Nanobody variants against a bacterial RNA polymerase alpha C-terminal domain protein

The target is a DNA-directed RNA polymerase subunit alpha C-terminal domain-containing protein from Caballeronia.

Target sequence: MTSEKRNYARPTRASLHLSKRVCTALDRAGLRTVDQIVTRSPRALLRSAGLGHRSVLEIEVALALFGLTLSSTEDEPNEQDR

Starting nanobody, numbered sequentially from its first residue: QVQLQESGGGLVQAGGSLRLSCAASGNISNIVVMGWYRQAPGKEREFVASIASDGITKYADSVKGRFTISRDNAKNTVYLQMNSLKPEDTAVYYCAVVKLRGLGSPGLRKYWGQGTQVTVSS

A model of the two together, with the target as the first chain:
Amino acid sequence: MTSEKRNYARPTRASLHLSKRVCTALDRAGLRTVDQIVTRSPRALLRSAGLGHRSVLEIEVALALFGLTLSSTEDEPNEQDR
Amino acid sequence: QVQLQESGGGLVQAGGSLRLSCAASGNISNIVVMGWYRQAPGKEREFVASIASDGITKYADSVKGRFTISRDNAKNTVYLQMNSLKPEDTAVYYCAVVKLRGLGSPGLRKYWGQGTQVTVSS
């Protein structure tokens, strides 16, 4: 039995305190939760309307403040799987 | 290519205080977040505290009001002042640094220290 206790409590998207513009763009992209956001890579987010480099950086820094990161799948070409 | 040097760990009685330090050296340009994590025996590594380059701080609920993170930008050093320590705070504490990937690349890179042991006895 794995002893996975309280340390995985996830922040809400609201607790990231993202700007209203970024929140609006995330809503339009269907990314309403932190769990959904962290499935995306930075490049995938850049393809969303209303999310430029500064907005993606804002998201990444806010996640990093809680010890979370975006996916890195599209930025690592030395992969074996897709 | 970031070197992280942690110090300040040790043995302390419950109710006591410790101050951890982590100095970043090497390629330290474009650091955006510095922070602390901890891992107790038999548990997963957990977030403790972080500070952004603009001074915004975040804390895990379990340490709010007892721990304070701060940063000396001139020295690229982050500190964790730990007050009112409890036996539950016993863990290896890891410094982490998050920086921009570099020219033209989206995303961030994270670098970890080797950890410093904090032991709080009752």

Every structure and every binding outcome described here is computed; none has been measured.

1. The first variant is K58I+K110T. In the starting design, K58 in CDR2 lies against L65 and F66 of the target, while K110 in CDR3 only grazes G67 and T69. Computed binding stays about level, so neither change is kept. The model does not settle on a reliable placement for this variant, so its new contacts cannot be read. Isoleucine should suit oily neighbors, but the contacts offer no explanation for the flat result.

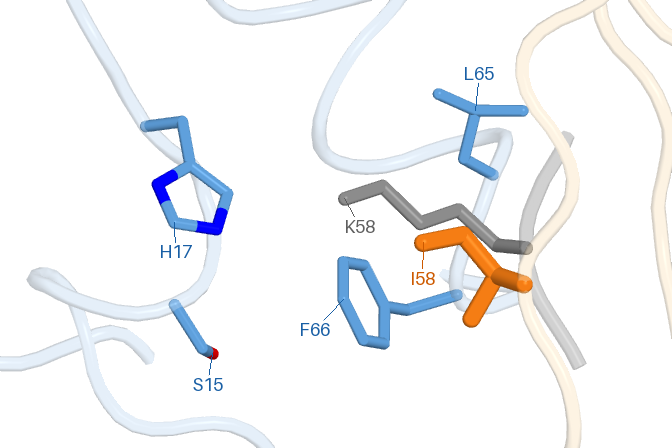
Close-up of K58I with target residues S15, H17, L65 and F66; the old side chain is gray, the new one orange and the target's residues blue. These views use one predicted model apiece and draw its polar contacts as dashes; the text counts only contacts that most of the models share.

2. V98L adds a little bulk in CDR3, where V98 sits against the small A64 on a target helix. The calculation sees practically no difference, and the working design keeps its valine. L98 makes only slight contact with A64. One oily side chain has replaced another, which may be why so little changes.

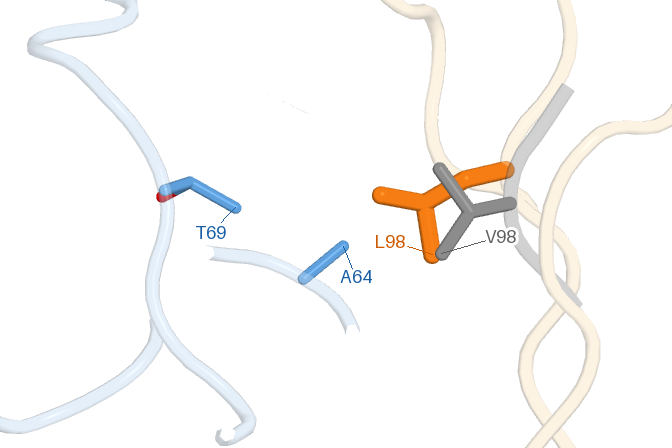
Close-up of V98L with target residues A64 and T69.

3. K58V returns to CDR2, this time as a single change. The lysine it replaces lies along L65 and F66. The variant ranks higher and becomes the new working design, carrying V58. The valine touches the same two target residues. A likely reason is that a compact, uncharged side chain suits these nonpolar neighbors better than a lysine, though that alone does not explain why the similar isoleucine, tried together with K110T, brought no gain.

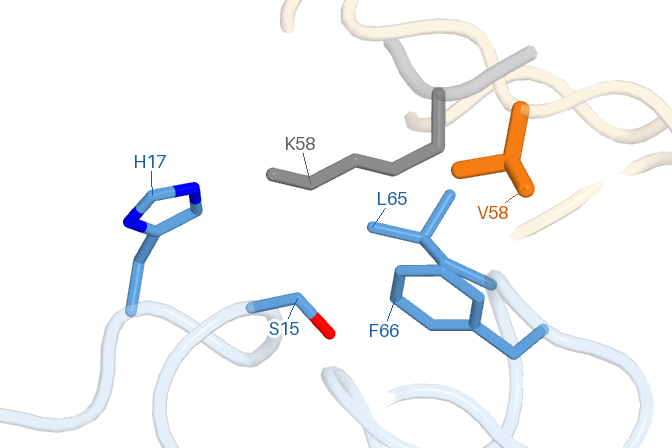
Close-up of K58V with target residues S15, H17, L65 and F66.

4. V33F places an aromatic ring in CDR1, at a position where valine rests against A64 and L65 of the target. The calculation strongly disfavors it, and V33 stays. No dependable placement emerges for the variant, so there are no new contacts to compare. Phenylalanine is as nonpolar as valine but much larger, so size is the likelier problem.

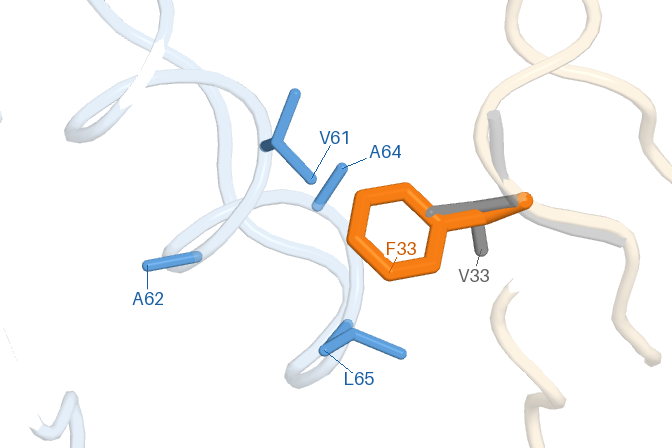
Close-up of V33F, the variant laid onto the earlier design's pose, with target residues V61, A62, A64 and L65.

5. N30S+M34T changes two CDR1 residues, neither of which has a lasting contact with the target. Predicted binding hardly moves, and the working design is unchanged. S30 and T34 make no lasting contact either, which fits the flat result.

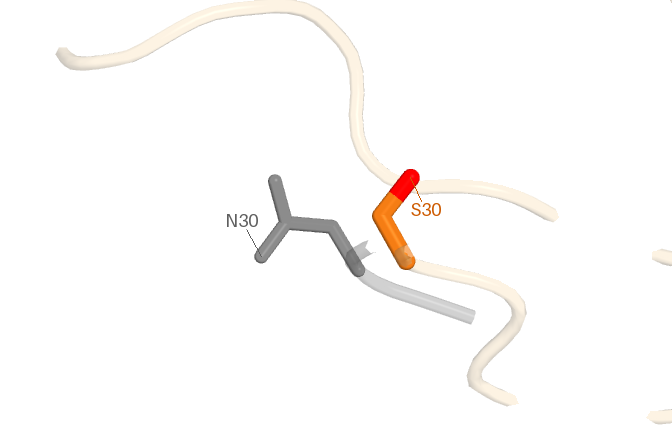
Close-up of N30S, with no target residue close enough to be drawn.

6. S50Y+L100W introduces two large aromatic residues. S50, in CDR2, uses its side chain to hydrogen-bond to the backbone of the target's L65 and also rests against that residue; L100, in CDR3, lies on L57. Computed binding falls sharply, and both original residues remain. The model gives no trustworthy pose for the pair. Added bulk may be hard to fit here, and tyrosine in place of serine puts the bond to L65 at risk, but the two effects cannot be separated.

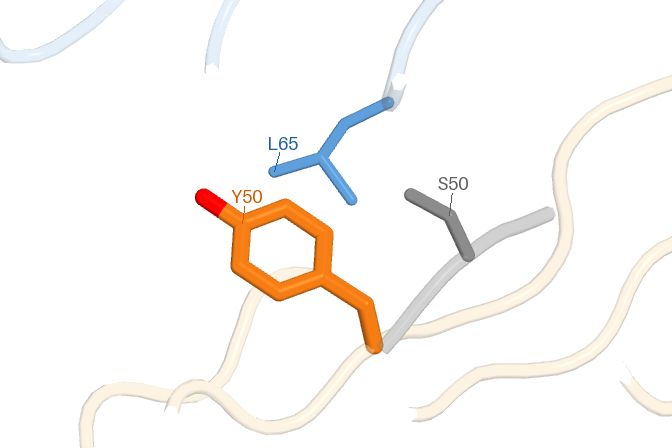
Close-up of S50Y with target residue L65.

7. A52W+L108G enlarges one contact residue and strips the side chain from another. A52 in CDR2 sits against L65. L108 in CDR3 lies against E60 and V61, and its backbone hydrogen-bonds to E60. The variant ranks far lower and is set aside. Again the placement is too uncertain to read contacts from. Tryptophan may be too large beside L65, and glycine removes the leucine's nonpolar surface; either change, or both, could be responsible.

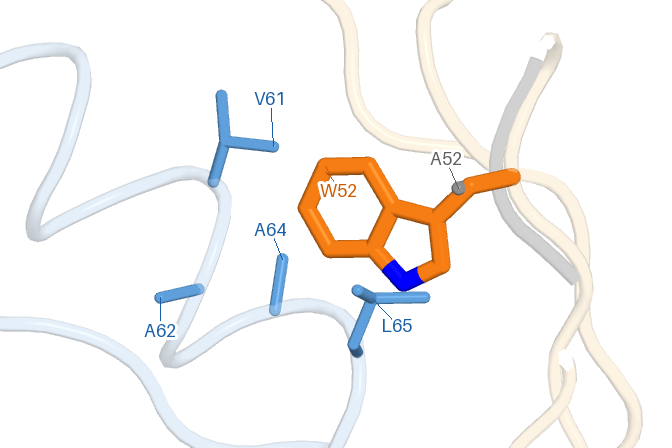
Close-up of A52W, the variant laid onto the earlier design's pose, with target residues V61, A62, A64 and L65.

8. S50Q+V58Y alters two neighbors in CDR2. S50 supplies the side-chain hydrogen bond to the backbone of L65, and V58 covers L65 and F66. The pair is expected to hurt binding badly, so the working design keeps S50 and V58. No reliable pose is found. Both replacements are larger than the residues they displace, which may crowd this part of the interface, though the variant does not show which one matters more.

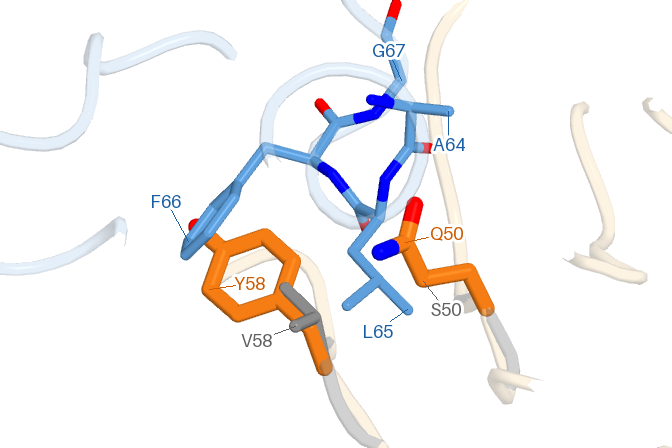
Close-up of V58Y and S50Q, the variant laid onto the earlier design's pose, with target residues A64, L65, F66 and G67.

9. I56R+L100D brings in one positive and one negative charge. I56 in CDR2 makes only slight contact with L65, while L100 in CDR3 rests on L57. The calculation favors the pair, and both changes join the working design. The pose shifts: R56 now lies more fully against L65, D100 still touches L57, and V98 loses most of its contact with A64. Arginine's longer side chain plausibly accounts for the fuller contact with L65. Nothing in the contacts explains why an acid should do well beside L57, and the gain cannot be assigned to either change alone.

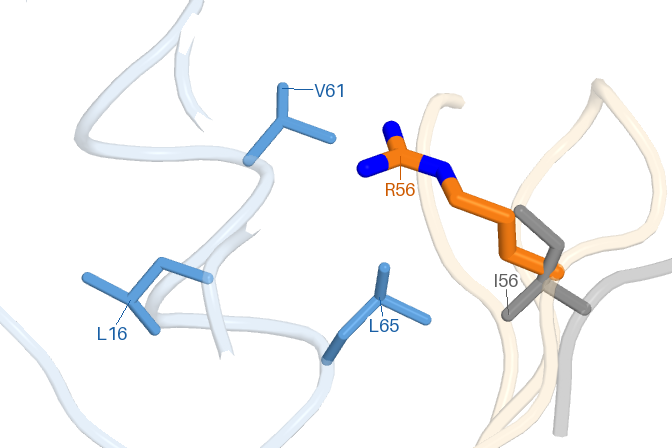
Close-up of I56R with target residues L16, V61 and L65.

10. L108H tests the CDR3 leucine by itself. L108 lies against E60 and hydrogen-bonds to it through its backbone. Predicted binding drops steeply, and leucine is retained. The pose moves; H108 still hydrogen-bonds to E60 and touches both E60 and T69. Keeping a polar link to E60 is evidently not enough in the model, perhaps because the more polar histidine is a poor substitute for leucine's oily side chain.

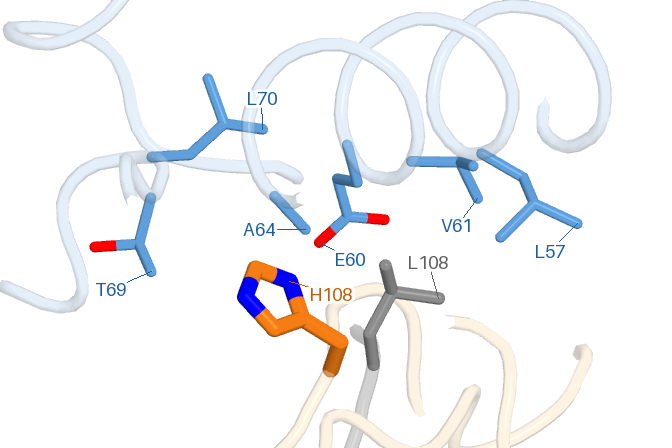
Close-up of L108H with target residues L57, E60, V61, A64, T69 and L70.

11. R56K+L108D trades one basic residue for another in CDR2 and puts an acid in CDR3. R56 rests against L65; L108 contacts E60 and bonds to it through its backbone. This variant ranks much lower, and the working design stands. K56 still reaches L65, but D108 has no lasting contact. The pose shifts, the backbone bond from G107 to E60 disappears, and R109 forms a salt bridge with E60 that does not rescue the prediction. Repulsion between D108 and the acidic E60 is a reasonable suspect, although R56K was changed at the same time.

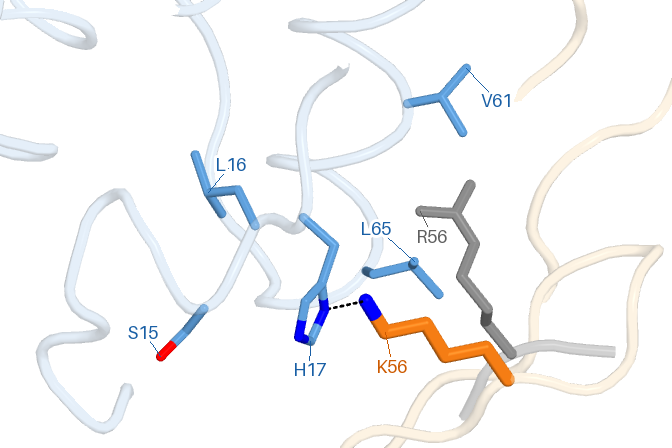
Close-up of R56K with target residues S15, L16, H17, V61 and L65.

12. R56L+D100R removes the positive charge at one position and reverses the charge at the other. R56 lies on L65 and D100 on L57. The calculation heavily disfavors the pair, so R56 and D100 remain. L56 and R100 touch the same target residues as before, while V33 loses its contact with A64. That loss may contribute, but the contacts do not account for so large a drop, nor do they show which change causes it.

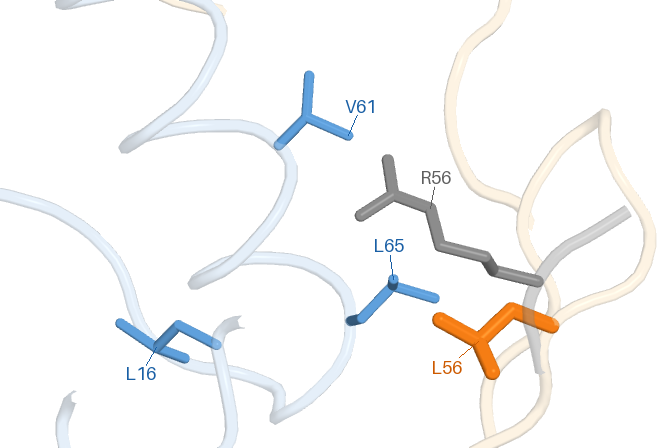
Close-up of R56L with target residues L16, V61 and L65.

13. L108E puts an acid at position 108 with nothing else altered. The leucine again starts out against E60, with its backbone bonded to that residue. The change is expected to hurt greatly, and it is not kept. E108 has no lasting contact in a shifted pose. L103 picks up L46 and H53, and V98 regains A64, but P106 leaves L46 and G107 loses its backbone bond to E60. Like charges on E108 and E60 probably repel.

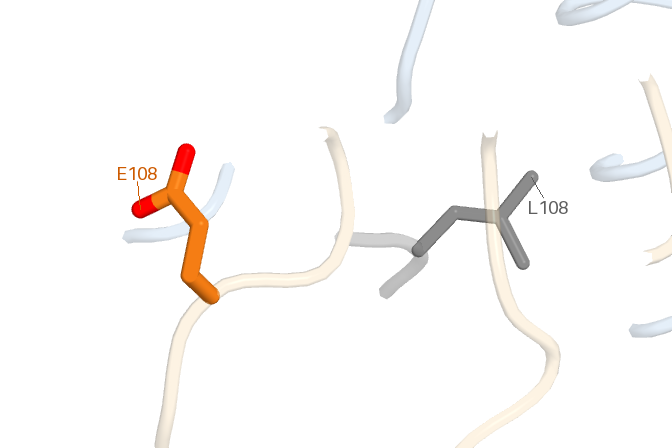
Close-up of L108E, the old binder laid onto the new pose, with no target residue close enough to be drawn.

14. G104H+L108F changes two CDR3 residues. G104 only brushes H53, and L108 holds its usual place at E60. Computed binding goes down, plainly though less drastically than for the preceding variant, and the working design is unchanged. F108 keeps the backbone bond and spreads over L57, E60, V61 and A64, while H104 has no lasting contact. In the shifted pose, F47 leaves L65, P106 leaves P42 and G107 loses its bond to E60. The larger ring may gain its contacts at the expense of its neighbors', though G104H could also play a part.

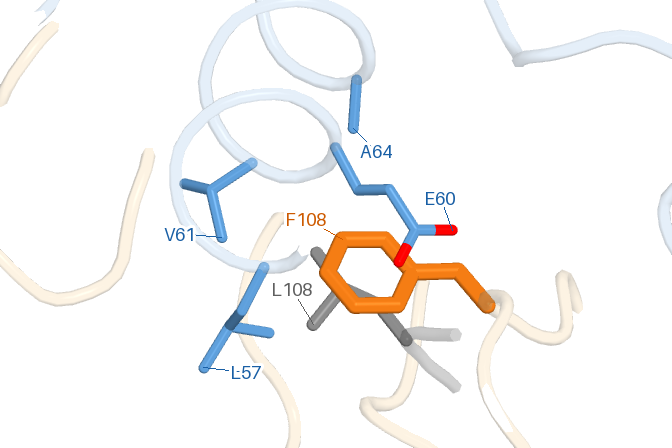
Close-up of L108F with target residues L57, E60, V61 and A64.

15. M34T+V98A trims two nonpolar residues. M34 in CDR1 has no lasting target contact, and V98 in CDR3 now makes only slight contact with A64. The variant ranks higher, and both changes enter the working design. Neither T34 nor A98 has a lasting contact of its own, but V33 now also reaches V61. Smaller side chains may let the nearby loops settle differently; how much each change contributes is unknown.

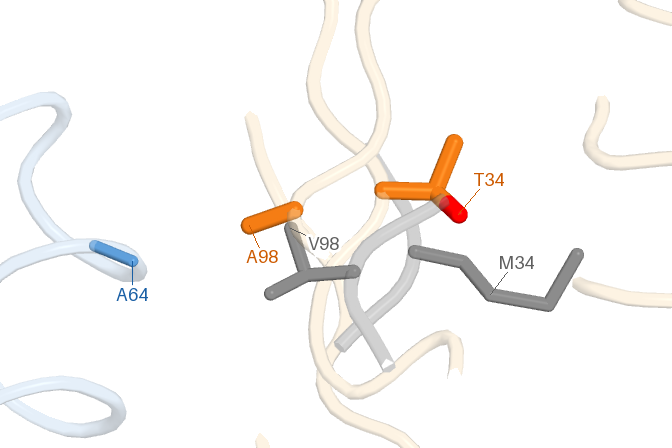
Close-up of V98A and M34T with target residue A64.

16. V58R+K110T returns a positive charge to position 58. V58 lies against L65 and F66, and K110 has no lasting contact in the current pose. Computed binding goes down, and V58 and K110 stay. R58 still covers L65 and F66 and L103 gains H53, but G107 loses its backbone bond to E60. A charged side chain is probably less at ease than valine beside these nonpolar residues, with the caveat that K110T came along too.

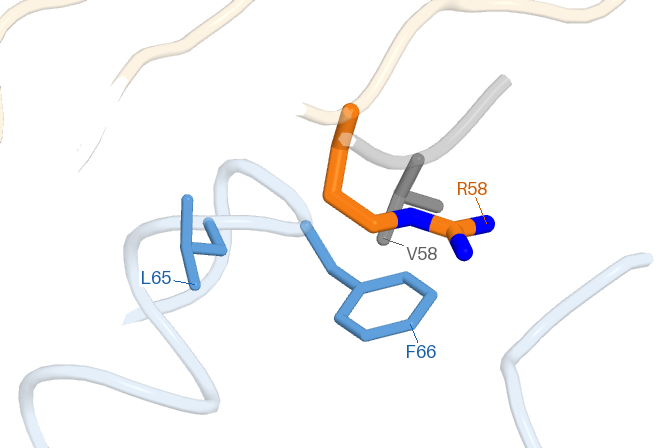
Close-up of V58R with target residues L65 and F66.

The best design is therefore the working design from the fifteenth variant, carrying M34T, I56R, K58V, V98A and L100D. It ranks far above the starting nanobody in the calculation.

Final sequence: QVQLQESGGGLVQAGGSLRLSCAASGNISNIVVTGWYRQAPGKEREFVASIASDGRTVYADSVKGRFTISRDNAKNTVYLQMNSLKPEDTAVYYCAVAKDRGLGSPGLRKYWGQGTQVTVSS

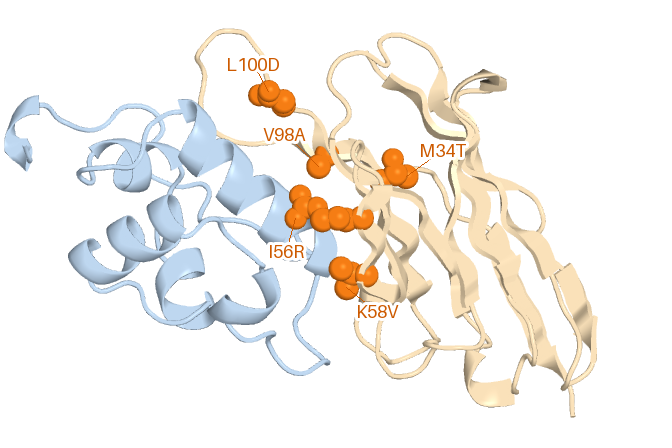
The whole final complex, with the target in pale blue, the binder in pale orange and the side chains that differ from the start as orange spheres.

The predictions favor a binder that presents small, mostly nonpolar side chains to the helix residues V61, A64, L65 and F66. At position 33, valine is preferred to phenylalanine. At 58, valine is the best supported choice: it helps alone, whereas arginine and tyrosine fare worse in pairs and isoleucine is neutral in one. S50 and A52 are best left small, since S50 bonds to the backbone of L65 and every larger replacement tried at either position fails, though always alongside another change.

Position 108 gives the firmest warning. Leucine beside E60 outranks every alternative tried; histidine and glutamate fail on their own, and glycine, aspartate and phenylalanine fail in pairs. Acids are especially suspect next to E60. The backbone bonds of G107 and L108 to E60, and the contacts of P106 with P42, R43 and L46, also look worth preserving.

Arginine at 56 and aspartate at 100 are favored as a pair, but their separate worth is unresolved. Position 98 tolerates leucine, while alanine there is favored only together with M34T. At the edge of the interface, the final model also has framework residue E44 in a salt bridge with the target's R6, and F47 against Y8, L65, F66 and G67. What the predictions advise against is bulk around A64 and L65, and the loss of leucine beside E60.